# Ranking minibinder variants against a bacterial glyoxalase

The target, a bacterial glyoxalase: MTATYMHIGIPITEKKPNMIYNEAMKFWVSNVDDYDYKVEYLKFEEGTPFPEELHRRWHVAYAVDDLDRYVDDADRVICDPMDAGPGVRLAFVEKDGAVIELYEDKN

The 93-residue starting minibinder: GLDELADLAQKFINDKIAVIKASTSKKADEFVEKFLALDKQLQEVKKYYKGNDTNDPEVRAKIIRDLRLVFQGISILFKLFLQAEKDDANGLN

The two are predicted to dock like this:
Amino acid sequence: MTATYMHIGIPITEKKPNMIYNEAMKFWVSNVDDYDYKVEYLKFEEGTPFPEELHRRWHVAYAVDDLDRYVDDADRVICDPMDAGPGVRLAFVEKDGAVIELYEDKN
Amino acid sequence: GLDELADLAQKFINDKIAVIKASTSKKADEFVEKFLALDKQLQEVKKYYKGNDTNDPEVRAKIIRDLRLVFQGISILFKLFLQAEKDDANGLN
């Protein structure tokens, strides 16, 4: 099992420049590539399907080779594994007090 | 390629709309509207790649990221719809 750092997700209450709005999911997101420190800002709007916990807590995203194994090892599942395209899945978990986004891309 | 990925996203949205329209769930109309918003989002992605040079790495990265957001939306919203169907069956809606 290997995990590679992708970004830190930071929920915010005030919109930042150049955020993109996801109308279907009701949240704003910044582009990681706009920041040297690989940070991703998120602003959640009322009616978003994302769990409220993710509106408050920072998360750290990792690319992983075996999503199911990391999910099984977690202390708690915040978002169950979901499909994000062919060969791509993601989940949100808590492990040792940290909120972790697990991202699996099998190419 | 990118065209194939966008076509797959389109197929998934269309298939899910058809499934939801056939449902007797009290929430079916609401979820059709949510999937139509995803369809609009996908059309904006298609418009962007038609208007830009897809050999440009920044353009490709944006297109891939936007398509992944569409797929993520399909997964989340359909899961919520299936839960709404279960809630109807259990008398919770």

The site spans strands and loops, with nonpolar target residues Met25, Pro49, Phe50 and Met82 near acidic Asp80 and Asp83. Binder helix 3 supplies most contacts, while helix 1 meets target Pro86 and helix 2 meets target Glu23 and Ala24.

Every structure and binding effect here is computed, not measured. Each variant is compared with the reference, the best design so far.

## Arg65 to Asp, Ser75 to Met

Would this variant be a stronger or weaker candidate for binding? Weaker, the prediction suggests. In the reference, Arg65 grazes target Ser30 and Ser75 hydrogen-bonds to the target's Asp83 backbone. The variant cannot be placed reliably, so neither the charge reversal nor the lost hydroxyl can be singled out.

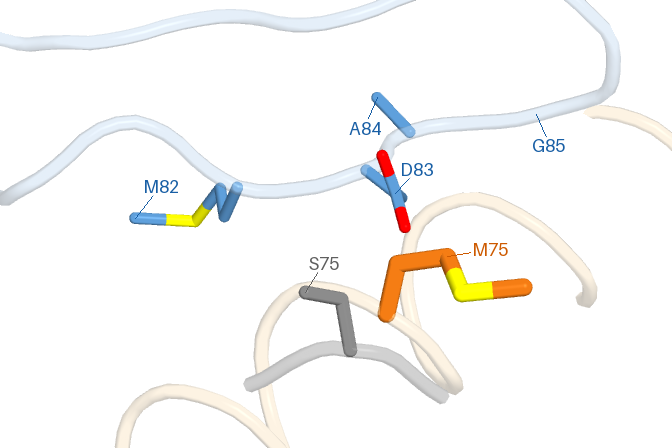
Ser75 to Met, with the old side chain gray, the new orange, and target residues including Met82 and Asp83 blue. Each close-up shows one of several predicted models, with close polar atoms joined by dashes; a bond that most other predictions lack is treated as absent in the text.

## Ile76 to Leu, Lys79 to Tyr

Could these mutations weaken the interaction? Yes, they are predicted to. Ile76 sits in the nonpolar patch, and Lys79 forms a salt bridge with target Asp80. Branching and charge change together, and the variant's uncertain placement leaves the cause open.

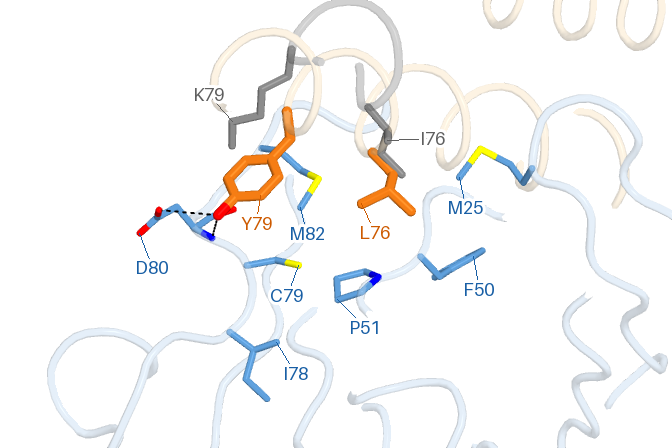
Ile76 to Leu and Lys79 to Tyr near target Phe50, Asp80 and Met82.

## Leu38 to Arg, Phe71 to Arg

In the model, do these arginines tighten or loosen the complex? They loosen it. Leu38 rests on target Ala24, and Phe71 covers target Ala84 through Pro86. Long, charged side chains may suit these surfaces poorly, though no dependable arrangement emerges.

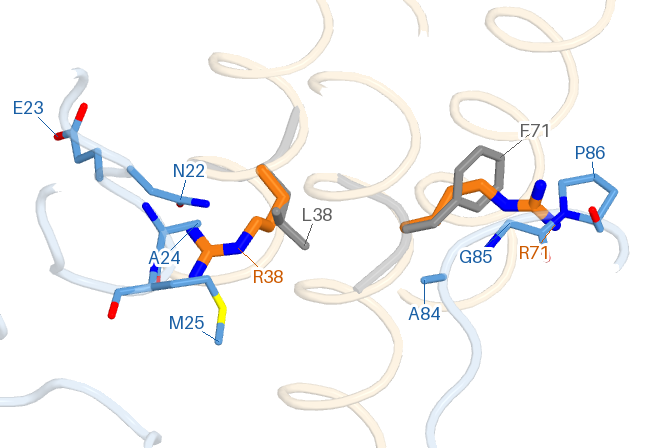
Leu38 to Arg and Phe71 to Arg, overlaid on the reference pose, near target Ala24 and Pro86.

## Arg68 to Ile, Ile76 to Phe

Would this pair make a stronger or weaker binder? Weaker, by prediction. Isoleucine cannot reproduce Arg68's hydrogen bond to target Tyr103, and a ring at 76 may crowd the nonpolar patch. Both are inferences, since the variant's position is unresolved.

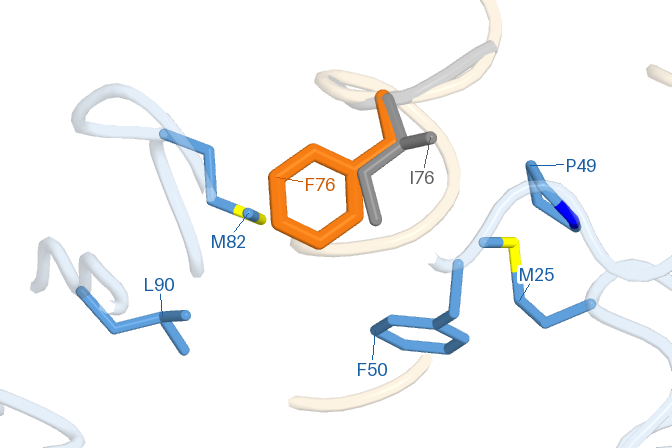
Ile76 to Phe, overlaid on the reference pose, near target Pro49, Phe50 and Met82.

## Lys62 to Arg, Leu80 to Phe

Could these changes weaken binding? Yes, that is the computed result. Lys62 and Leu80 only brush target Ile20 and Pro49, respectively. Such light contacts do not explain the loss, and the variant has no trustworthy pose.

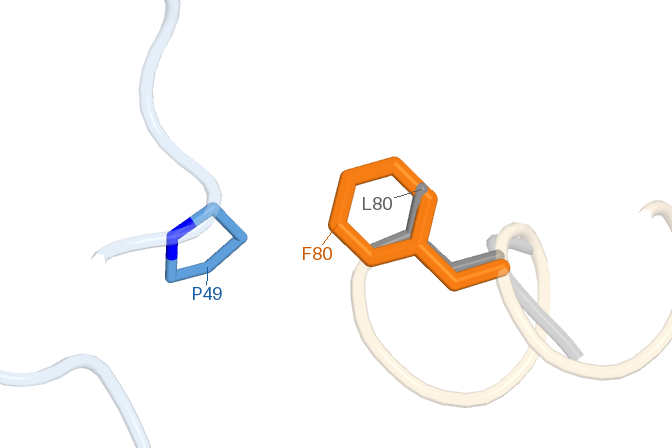
Leu80 to Phe beside target Pro49.

## Gly73 to Ala, Ser75 to Asn

Does this pair tighten or loosen the modelled complex? It loosens it. Gly73 skims target Met25, and Ser75 lies against target Asp83. Added bulk may hinder the helix's approach, but the new contacts are uncertain.

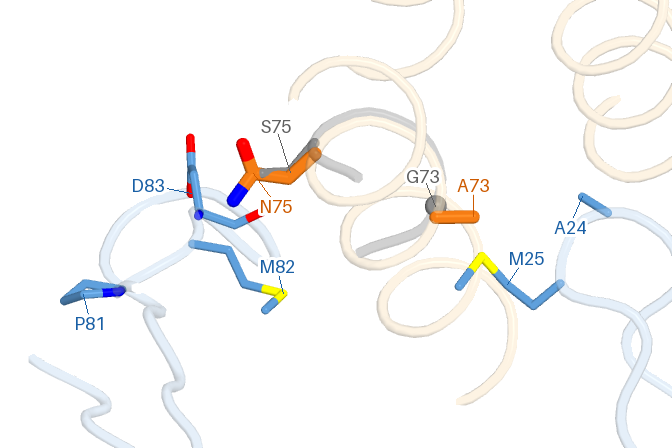
Gly73 to Ala and Ser75 to Asn near target Met25 and Asp83.

## Gln72 to Ile, Ile76 to Leu

Would this variant be a stronger or weaker candidate? Far stronger, the model indicates, and it becomes the reference. Gln72 lies on target Met82, whereas Ile72 reaches target Met25 and Leu90. Leu76 gives up target Met25 but keeps Pro49, Phe50 and Met82. Binder Arg68 loses its salt bridge with target Asp105 and gains a hydrogen bond to the target's Ala84 backbone.

Replacing a polar amide with hydrocarbon plausibly suits this greasy patch, although neither mutation is tested alone.

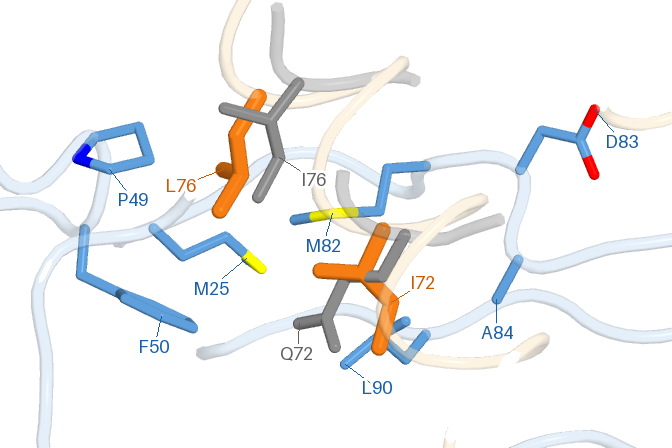
Gln72 to Ile and Ile76 to Leu among target Met25, Phe50, Met82 and Leu90.

## Lys40 to Gln, Ser75 to Asn

Could these amides weaken the interaction? Yes, weakening is predicted. Neither residue at 40 holds a steady contact here, and Asn75 preserves serine's backbone hydrogen bond. However, binder Leu5 and Phe71 lose target Pro86, perhaps because the larger asparagine shifts the binder.

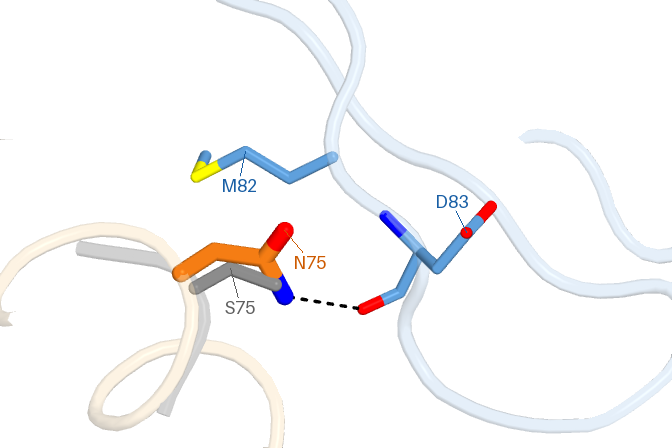
Ser75 to Asn beside target Met82 and Asp83.

## Ser75 to Thr, Leu76 to Tyr

In the model, do these mutations tighten or loosen the complex? They loosen it greatly. Thr75 keeps the backbone bond but leaves target Met82. Tyr76 hydrogen-bonds to the target's Pro49 backbone but loses target Phe50, while binder Ala37 and Gln41 lose target Ala24. The extra bulk may unseat the binder despite the new bond.

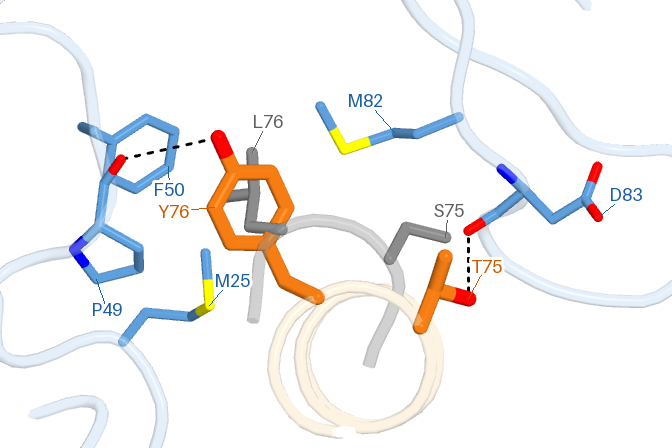
Ser75 to Thr and Leu76 to Tyr near target Pro49, Phe50 and Asp83.

## Phe12 to Lys, Leu38 to Phe

Would this variant bind more strongly or more weakly? Neither; it is predicted to be about equivalent. Lys12 turns a glancing contact with target Asp83 into a salt bridge, and Phe38 adds target Met25. Losses may offset this, as binder Ile72 leaves that methionine and Leu77 leaves target Pro49. The reference stays.

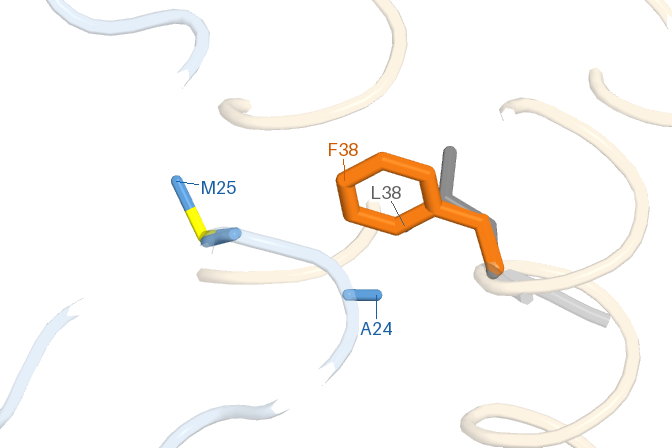
Leu38 to Phe beside target Ala24 and Met25.

## Leu69 to Phe, Leu77 to Trp

Could these mutations weaken the interaction? Unlikely; they are predicted to strengthen it, and both enter the reference. Leu69 touches target Met25, while Phe69 also reaches target Phe27 and Val29. Trp77 retains leucine's contact with target Pro49 and adds a hydrogen bond to the target's Ala24 backbone. Broader nonpolar coverage, tryptophan's ring NH, or both may account for the gain.

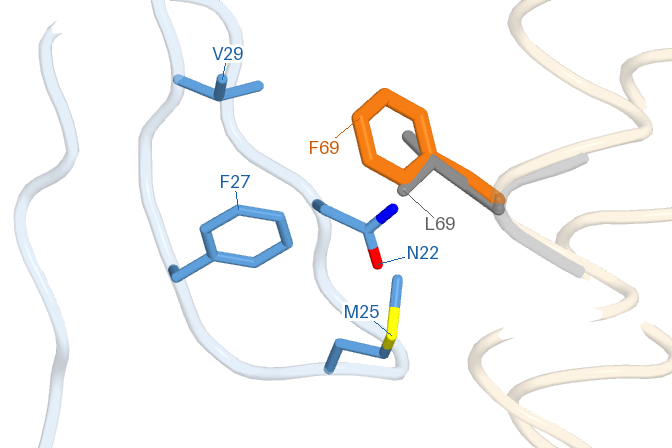
Leu69 to Phe near target Met25, Phe27 and Val29.

## Phe71 to Asp, Ile72 to Met

Does this pair tighten or loosen the computed complex? It loosens it. Met72 touches more of the nonpolar patch, and Asp71 bonds to the target's Gly85 backbone but leaves target Pro86. Binder Arg65 and Arg68 lose their hydrogen bonds to the target backbone. Those losses, or the cost of partly burying aspartate, may outweigh the gains.

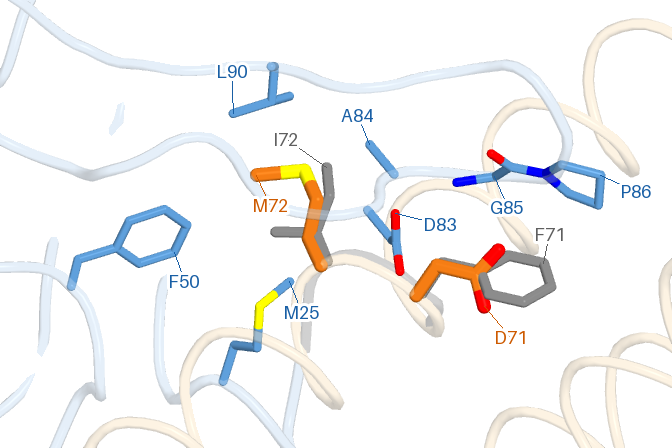
Phe71 to Asp and Ile72 to Met near target Gly85, Pro86 and Leu90.

## Leu76 to Ala, Trp77 to Glu

Would this be a stronger or weaker candidate? Weaker, it seems from the model. Ala76 no longer reaches target Phe50 or Met82, and Glu77 loses the bond to target Ala24. New hydrogen bonds from binder Gln41 apparently cannot compensate.

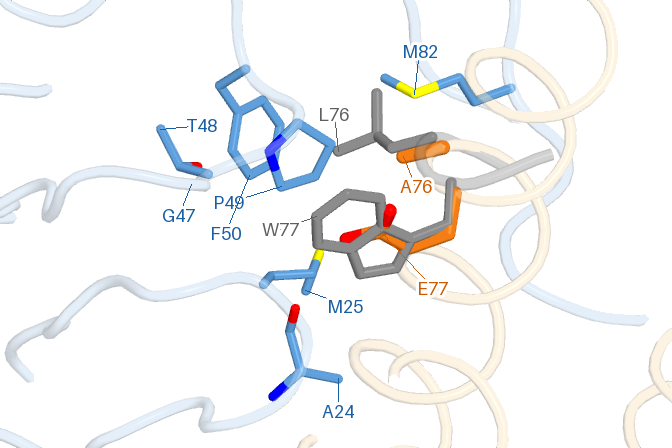
Leu76 to Ala and Trp77 to Glu near target Ala24, Pro49 and Phe50.

## Lys40 to His, Phe71 to Asn

Could these changes weaken binding? Unlikely; it is expected to stay similar, and the reference stands. His40 drops the salt bridge that Lys40 now makes with target Glu23. Asn71 keeps target Ala84 and Gly85 but not Pro86. Neither lost contact seems essential, though shifts at binder Gln41 and Arg68 may compensate.

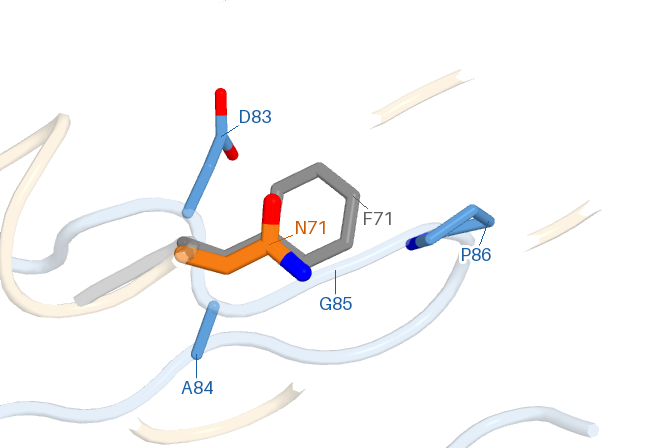
Phe71 to Asn beside target Ala84, Gly85 and Pro86.

## Arg65 to Lys, Lys79 to Ala

Do these mutations tighten or loosen the complex? Neither; modelled binding is about the same, so they are not kept. Lys65 loses arginine's bond to the target's Ser30 backbone, and Ala79 cannot pair with target Asp80. Competition from water may make these contacts worth little.

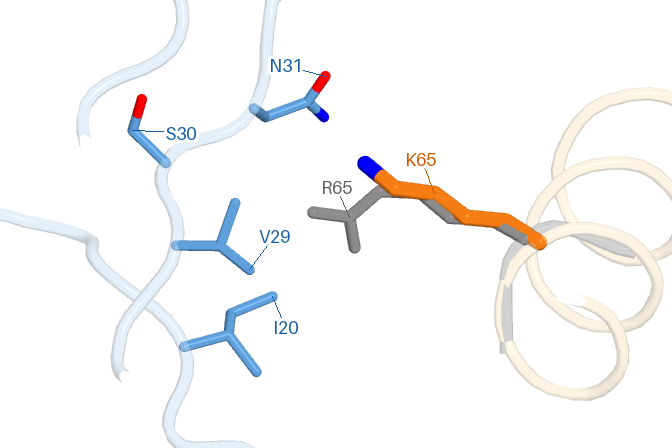
Arg65 to Lys near target Ser30 and Asn31.

## Phe12 to Lys, Gln41 to Ala

Would this variant be a stronger or weaker binder? Neither, by prediction, so the reference holds. Lys12 again pairs with target Asp83, while Ala41 sheds faint contacts with target Asn22 and Ala24. Once more, the added salt bridge brings no evident benefit.

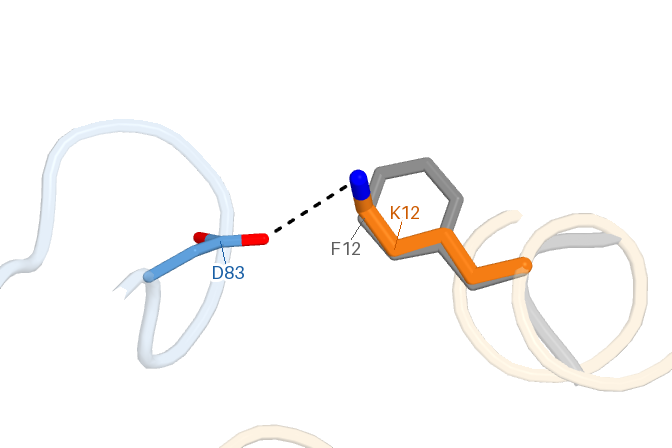
Phe12 to Lys beside target Asp83.

## What this target wants from a binder

The best design carries Leu69 to Phe, Gln72 to Ile, Ile76 to Leu and Leu77 to Trp. Its interface is confidently modelled, and its predicted binding is far better than the start's.

Its sequence: GLDELADLAQKFINDKIAVIKASTSKKADEFVEKFLALDKQLQEVKKYYKGNDTNDPEVRAKIIRDLRFVFIGISLWFKLFLQAEKDDANGLN

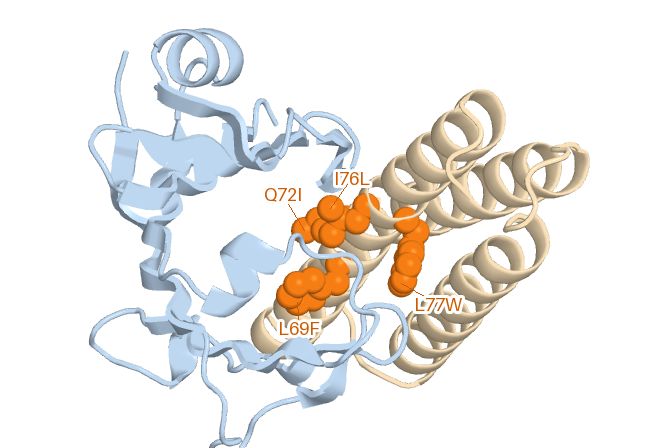
The final complex, with the target pale blue, the binder pale orange and the mutated side chains as orange spheres.

The predictions favor a well-fitted nonpolar face on helix 3: Phe69 against target Met25, Phe27 and Val29; Ile72 against target Leu90; and Leu76 against target Pro49, Phe50 and Met82. Around it, they favor hydrogen bonds to the target backbone from a long Arg68, a small Ser75 and an aromatic Trp77. Salt bridges from binder positions 12, 40 and 79 appear optional.

Because the mutations come in pairs, the warnings are tentative. The predictions disfavor enlarging Ser75, placing an aromatic ring or alanine at 76, and putting a charge at 71 or 77.